Scientist: The target is D,D-heptose 1,7-bisphosphate phosphatase.

Target sequence: MSPVRAVLFDRDGTLVHDVPYNAAPERVRPVEGAREALDALRARGIRLGVVTNQSGVARGLLTEADVRRVNKRVEELLGPFDVRAFCPHGPDDGCPCRKPRPGMILDAAGQLGVDPADCVVVGDIGSDVEAACRAGAHAVLVPTPVTRAEETAAAPHVARDLPAAVRMILDGPPWEAPDGAPALGPHAGAEHARAAGRPARRLPGGPDPSPPRTRRYL

Starting minibinder sequence: GPPSPAAYRRARRLRRQLDALRASGDESAAADEREQAILAGLKVFFRQHDFETEQQRRRRGLL

A model of the two together, with the target as the first chain:
């Protein structure tokens, strides 16, 4: 089993309690034990990312500046992330980045220089798990009360909370290729690299913007 | 299928209430709680009825 090199987190319902369409940094509340769990991953040299759908932007409920302010507050509370992305699109915009499409996961792995198969995606709904599967990454579902029972039943790994998900990752469970698919190289699920739509947005103070994602054609 | 006419009417009312609340400049705790409730209702609507295109929703005045 290859060691986990990166963990990519959904934001709302996973790192922080979900506040629908939150535009207010003061409403950010980390889930219990989140800072300590993330610090345990950092202490092992594991890279951390945030990959979040923010359709409130397309719906006119939020601005991108609102998303950036809230994400900055998340980093103030939980420490820095090595890669940050959000998708501002609606479900029908045809973008490559909105989960369950794999685009943000593939781009994050690319920016970090890691194989998607060495990444674990942690999220609270089925779109997080499906995006990981399409990218060739591993997934751990951490359900909330709004997670559907069928999403929990279908997830390859389920943890009761974020600290438990992190312990599962650190203990090195035998990671299989998602859904029985063969383990593939860095380009598993390369649909994103060929269908360069509007790129995922990065947060201030993060790594360089991701122009290669928007310019790749295969 | 598509949301019922009643569901669309509720979503439109919520959006109008949100716009009016934001335009008022009211920053009280009660206004914050009301805004959060409106946004939660809109999230439920979109999660349950996410089969309509964004363009169709804009034509109906929901977004």

All structures and binding effects here are predicted by computation, not measured in a laboratory.

In the first round, what does R15D+D32Q do to the binder?

Colleague: It is predicted to destabilize the complex greatly. Binder R15 hydrogen-bonds to the backbone of target R59 and G60 and rests against target L61, while binder D32 forms a salt bridge with target R27. The variant has no reliable placement, and either reversing the first charge or removing the second could be responsible.

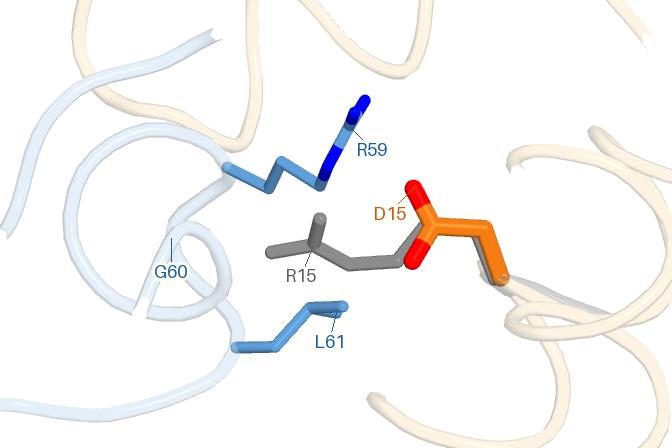
R15D is overlaid on the parent pose near target R59, G60 and L61, with the old side chain gray, the new one orange and target residues blue. In every panel, a dashed line is a polar contact in that particular model; some don't hold up in repeat predictions, and the text doesn't count them.

Scientist: What about Q36G+F46L, in the second helix?

Colleague: The prediction is strongly deleterious, with no clear binding mode. Binder Q36 lies against target R27, and binder F46 against target R59. Glycine removes a side chain and may loosen the helix, while leucine lacks the flat ring that suits an arginine neighbor.

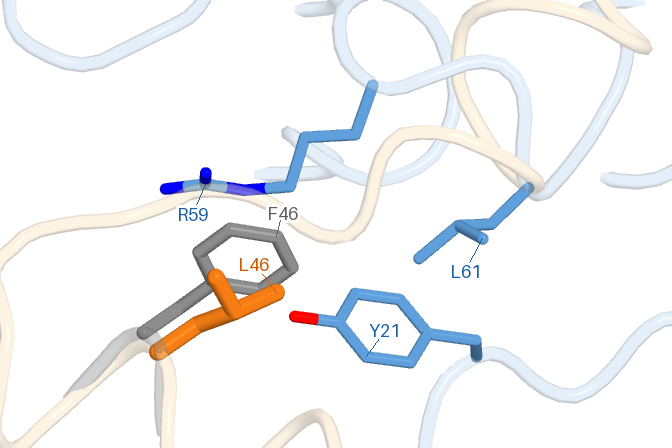
F46L is overlaid on the parent pose beside target Y21, R59 and L61.

Scientist: How does K43A+E52R fare?

Colleague: It is predicted to be highly destabilizing. Binder K43 pairs with target D18 and touches target P20 and Y21, whereas binder E52 has no steady partner. Alanine offers neither lysine's charge nor its reach, a plausible cause, though the new contacts are uncertain.

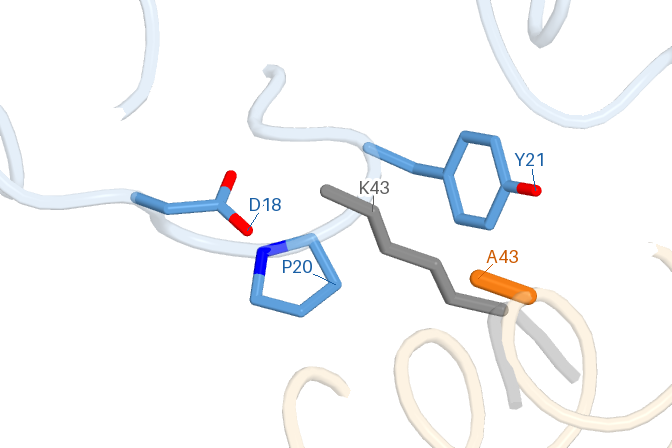
K43A appears on the parent pose with target D18, P20 and Y21.

Scientist: And R15L+L63G?

Colleague: A large destabilization is predicted, and the binder's position is unresolved. Leucine is hydrophobic like target L61, but its side chain cannot supply arginine's hydrogen bonds. Binder L63, at the chain's end, has no lasting contact to lose.

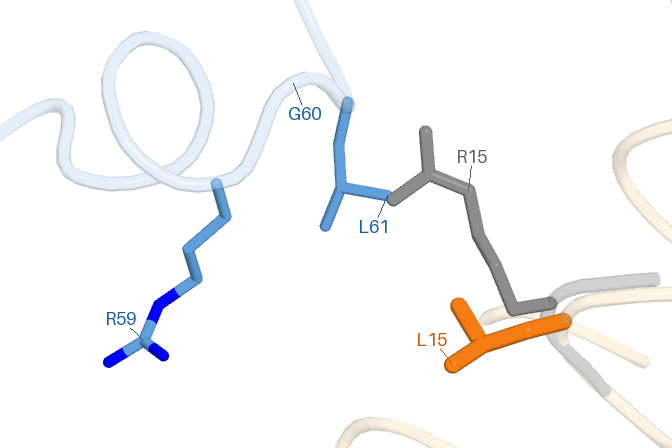
R15L is superimposed on the parent pose near target R59, G60 and L61.

Scientist: What if the pairing is R15L+R58S?

Colleague: That is also predicted to be strongly deleterious, without a dependable pose. Binder R58 has no stable contact with the target, so suspicion falls on the shared R15L, although it never appears alone.

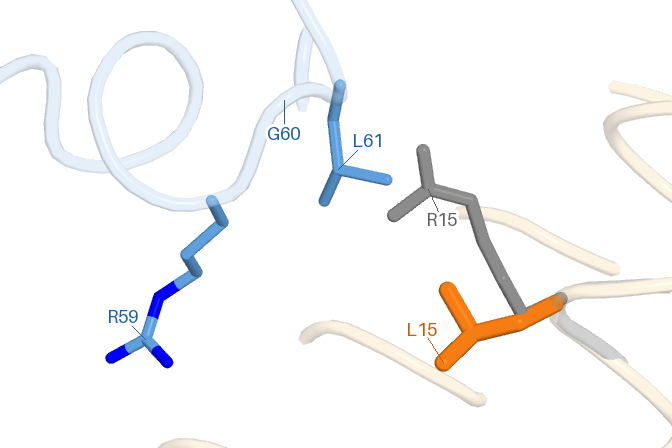
This round's R15L is drawn on the parent pose with target R59, G60 and L61.

Scientist: What happens with L39M+R47Y?

Colleague: The complex is predicted to be much less stable, its geometry unclear. Binder L39 sits against target Y21, and flexible methionine may fit less snugly. Binder R47 bridges to target E151 but lies near the positive target R148, so tyrosine would remove an attraction along with a possible repulsion.

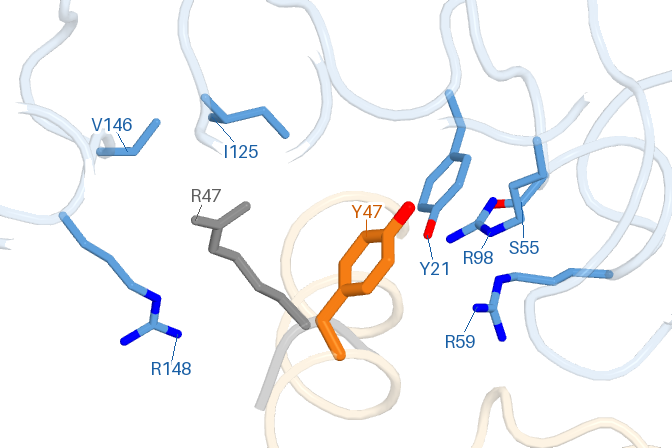
R47Y is overlaid on the parent pose among target residues including Y21, V146 and R148.

Scientist: How about D32E+D50R?

Colleague: It is predicted to destabilize the complex severely, and no convincing pose emerges. Binder D50 forms salt bridges with target R59 and R98 and touches target P91, so arginine there would probably be repelled. Glutamate at binder position 32 keeps the charge facing target R27 but changes its reach.

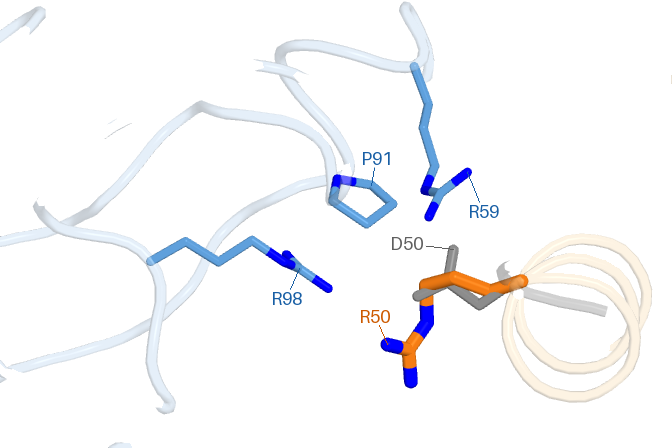
D50R is placed on the parent pose beside target R59, P91 and R98.

Scientist: And L39P+D50L?

Colleague: The pair is predicted to be very deleterious. The new arrangement is uncertain, but leucine cannot make the salt bridges of binder D50, and proline may distort the helix where it meets target Y21.

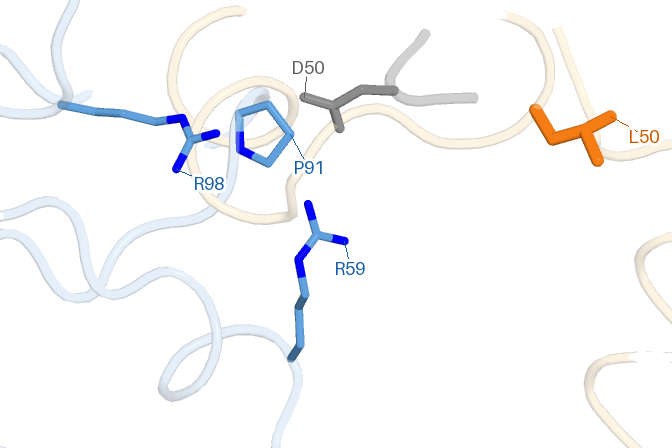
D50L appears on the parent pose with target R59, P91 and R98.

Scientist: What does R15M+L63A do?

Colleague: It is predicted to destabilize the complex sharply, leaving no trustworthy placement. Methionine is long and flexible, but its side chain donates no hydrogen bonds. Together with the aspartate and leucine variants, this suggests that the target backbone around G60 favors a donor.

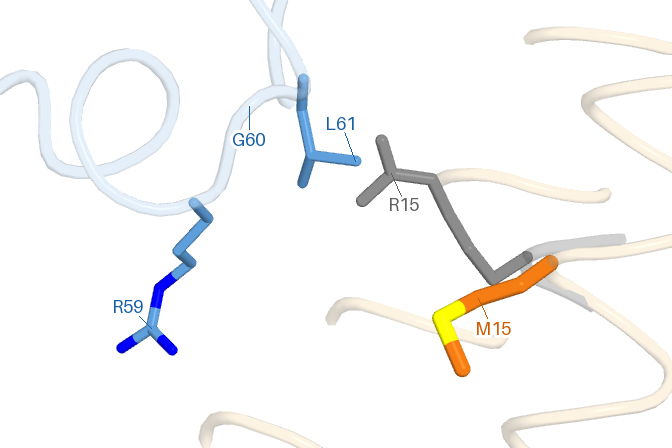
R15M is overlaid on the parent pose near target R59, G60 and L61.

Scientist: What comes of E35D+L39M?

Colleague: A strongly deleterious effect is predicted, with no settled pose. Binder E35 has no regular partner, so the contacts explain little. Methionine may suit target Y21 poorly, or aspartate may weaken the helix.

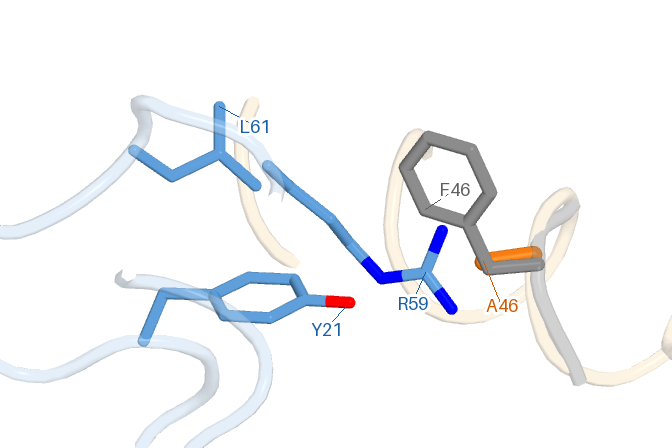
F46A is overlaid on the parent pose beside target Y21, R59 and L61.

Scientist: That pair is the eleventh round. What about the tenth, Q36D+F46A?

Colleague: It too is predicted to be greatly destabilizing, with the binder's placement unknown. Alanine removes the ring against target R59, and aspartate shortens the side chain facing target R27. Either could matter. Neither this pair nor E35D+L39M is kept, so the start remains the parent sequence.

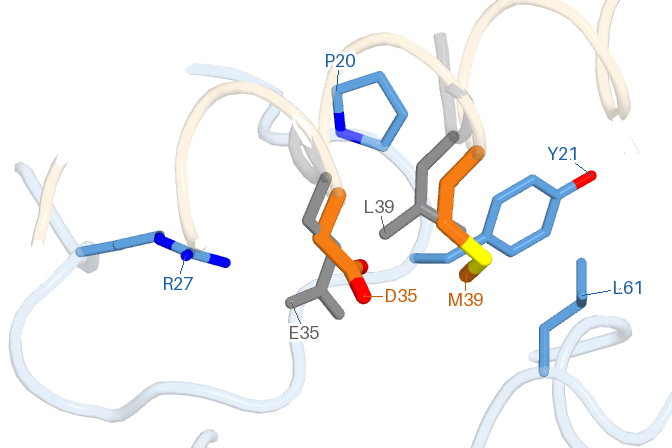
E35D+L39M is drawn on the parent pose with target P20, Y21, R27 and L61.

Scientist: How does F46Y+H49L compare?

Colleague: It is predicted to stabilize the complex greatly and becomes the parent sequence. Binder Y46 keeps an aromatic ring against target R59, while binder position 49 has no steady contact before or after. The pose shifts: binder R47 gains a salt bridge with target D18, binder Q48 hydrogen-bonds to target R148, and binder F51 settles against that same arginine. These contacts may explain the gain, but neither replacement can be credited alone.

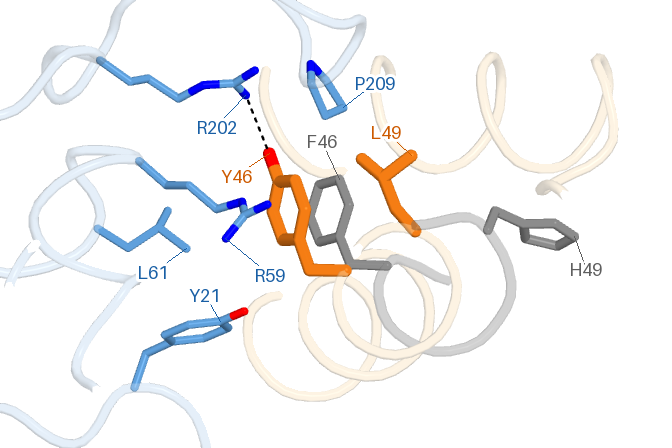
F46Y+H49L is shown with target residues including Y21, R59 and L61.

Scientist: From that parent sequence, what about L39I+Y46W?

Colleague: The prediction is heavily deleterious, and the binder cannot be placed reliably. Isoleucine branches nearer the backbone than leucine and may meet target Y21 awkwardly. Tryptophan may be too bulky beside target R59.

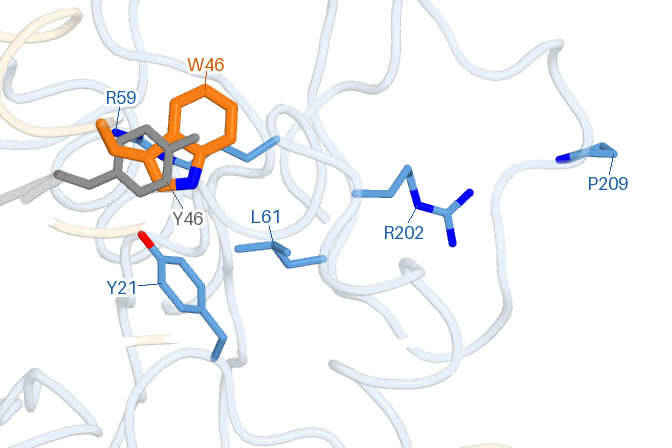
Y46W is shown with target residues including Y21, R59 and L61.

Scientist: And A11F+Q36E?

Colleague: It is predicted to destabilize the complex. Binder E36 stays against target R27 and adds a salt bridge to it, but binder D32 loses its own, and binder Q48 loses its hydrogen bond to target R148. The acids may compete for one arginine. Binder position 11 makes no consistent contact in either form.

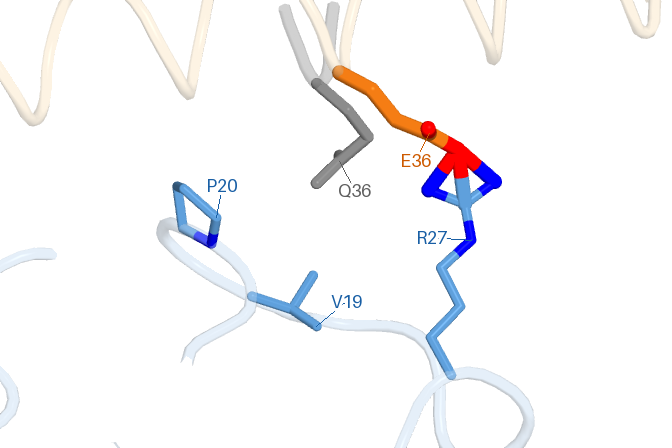
Q36E appears with target V19, P20 and R27.

Scientist: What is the effect of D19A+F51Y?

Colleague: It is predicted to be beneficial, and both replacements join the parent sequence. Binder Y51 still lies against target R148 and now hydrogen-bonds to target E150, which phenylalanine's ring cannot do. The pose shifts, bringing binder L42 against target L61. The hydroxyl plausibly helps, though D19A may contribute despite having no steady contact.

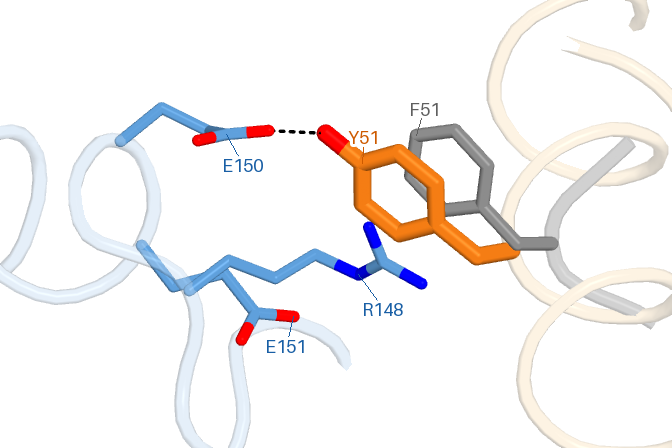
F51Y is shown beside target R148, E150 and E151.

Scientist: What about E27W+E35K on the binder?

Colleague: It is predicted to be neutral, so the parent sequence stays. Neither position engages the target consistently, before or after. Binder R22 gains a hydrogen bond to the backbone of target G60, without evident benefit.

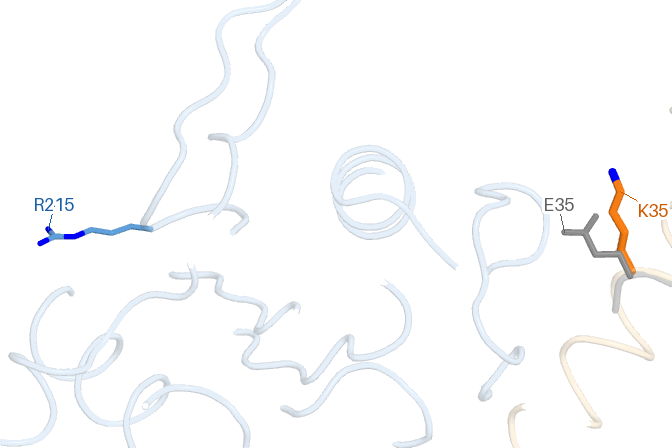
E35K is shown with target R215.

Scientist: Which design ranks highest overall?

Colleague: The one carrying D19A+F46Y+H49L+F51Y, predicted to form a far more stable complex than the start, with a confidently modelled interface.

Final sequence: GPPSPAAYRRARRLRRQLAALRASGDESAAADEREQAILAGLKVFYRQLDYETEQQRRRRGLL

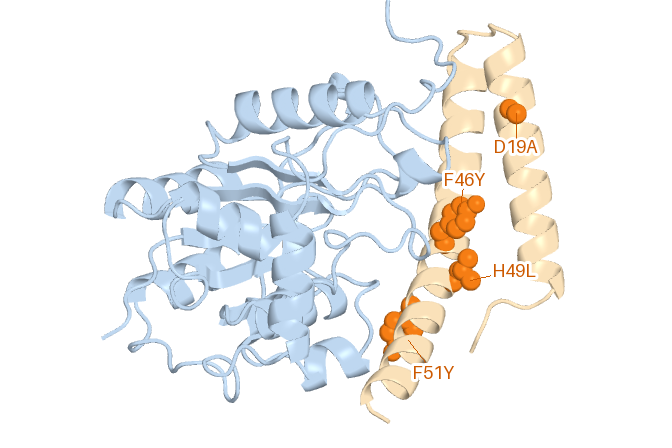
The whole final complex has the target in pale blue, the binder in pale orange and side chains that differ from the start as orange spheres.

Scientist: What does this target want from a binder?

Colleague: The predictions favor complementary charges along the second helix: binder D32 for target R27, binder D50 for target R59 and R98, binder K43 and R47 for target D18, and binder R57 for target D92. They favor tyrosines at binder positions 46 and 51 against target R59 and R148, and leucines at binder positions 39 and 42 against target Y21 and L61. Binder R15 and R22 donate hydrogen bonds to the target backbone, and binder Q48 bonds to target R148.

Since the replacements come in pairs, the cautions are inferences. The predictions argue against giving up binder R15, K43 or D50, reshaping binder L39, putting a nonaromatic or larger side chain at binder position 46, or adding an acid at binder position 36.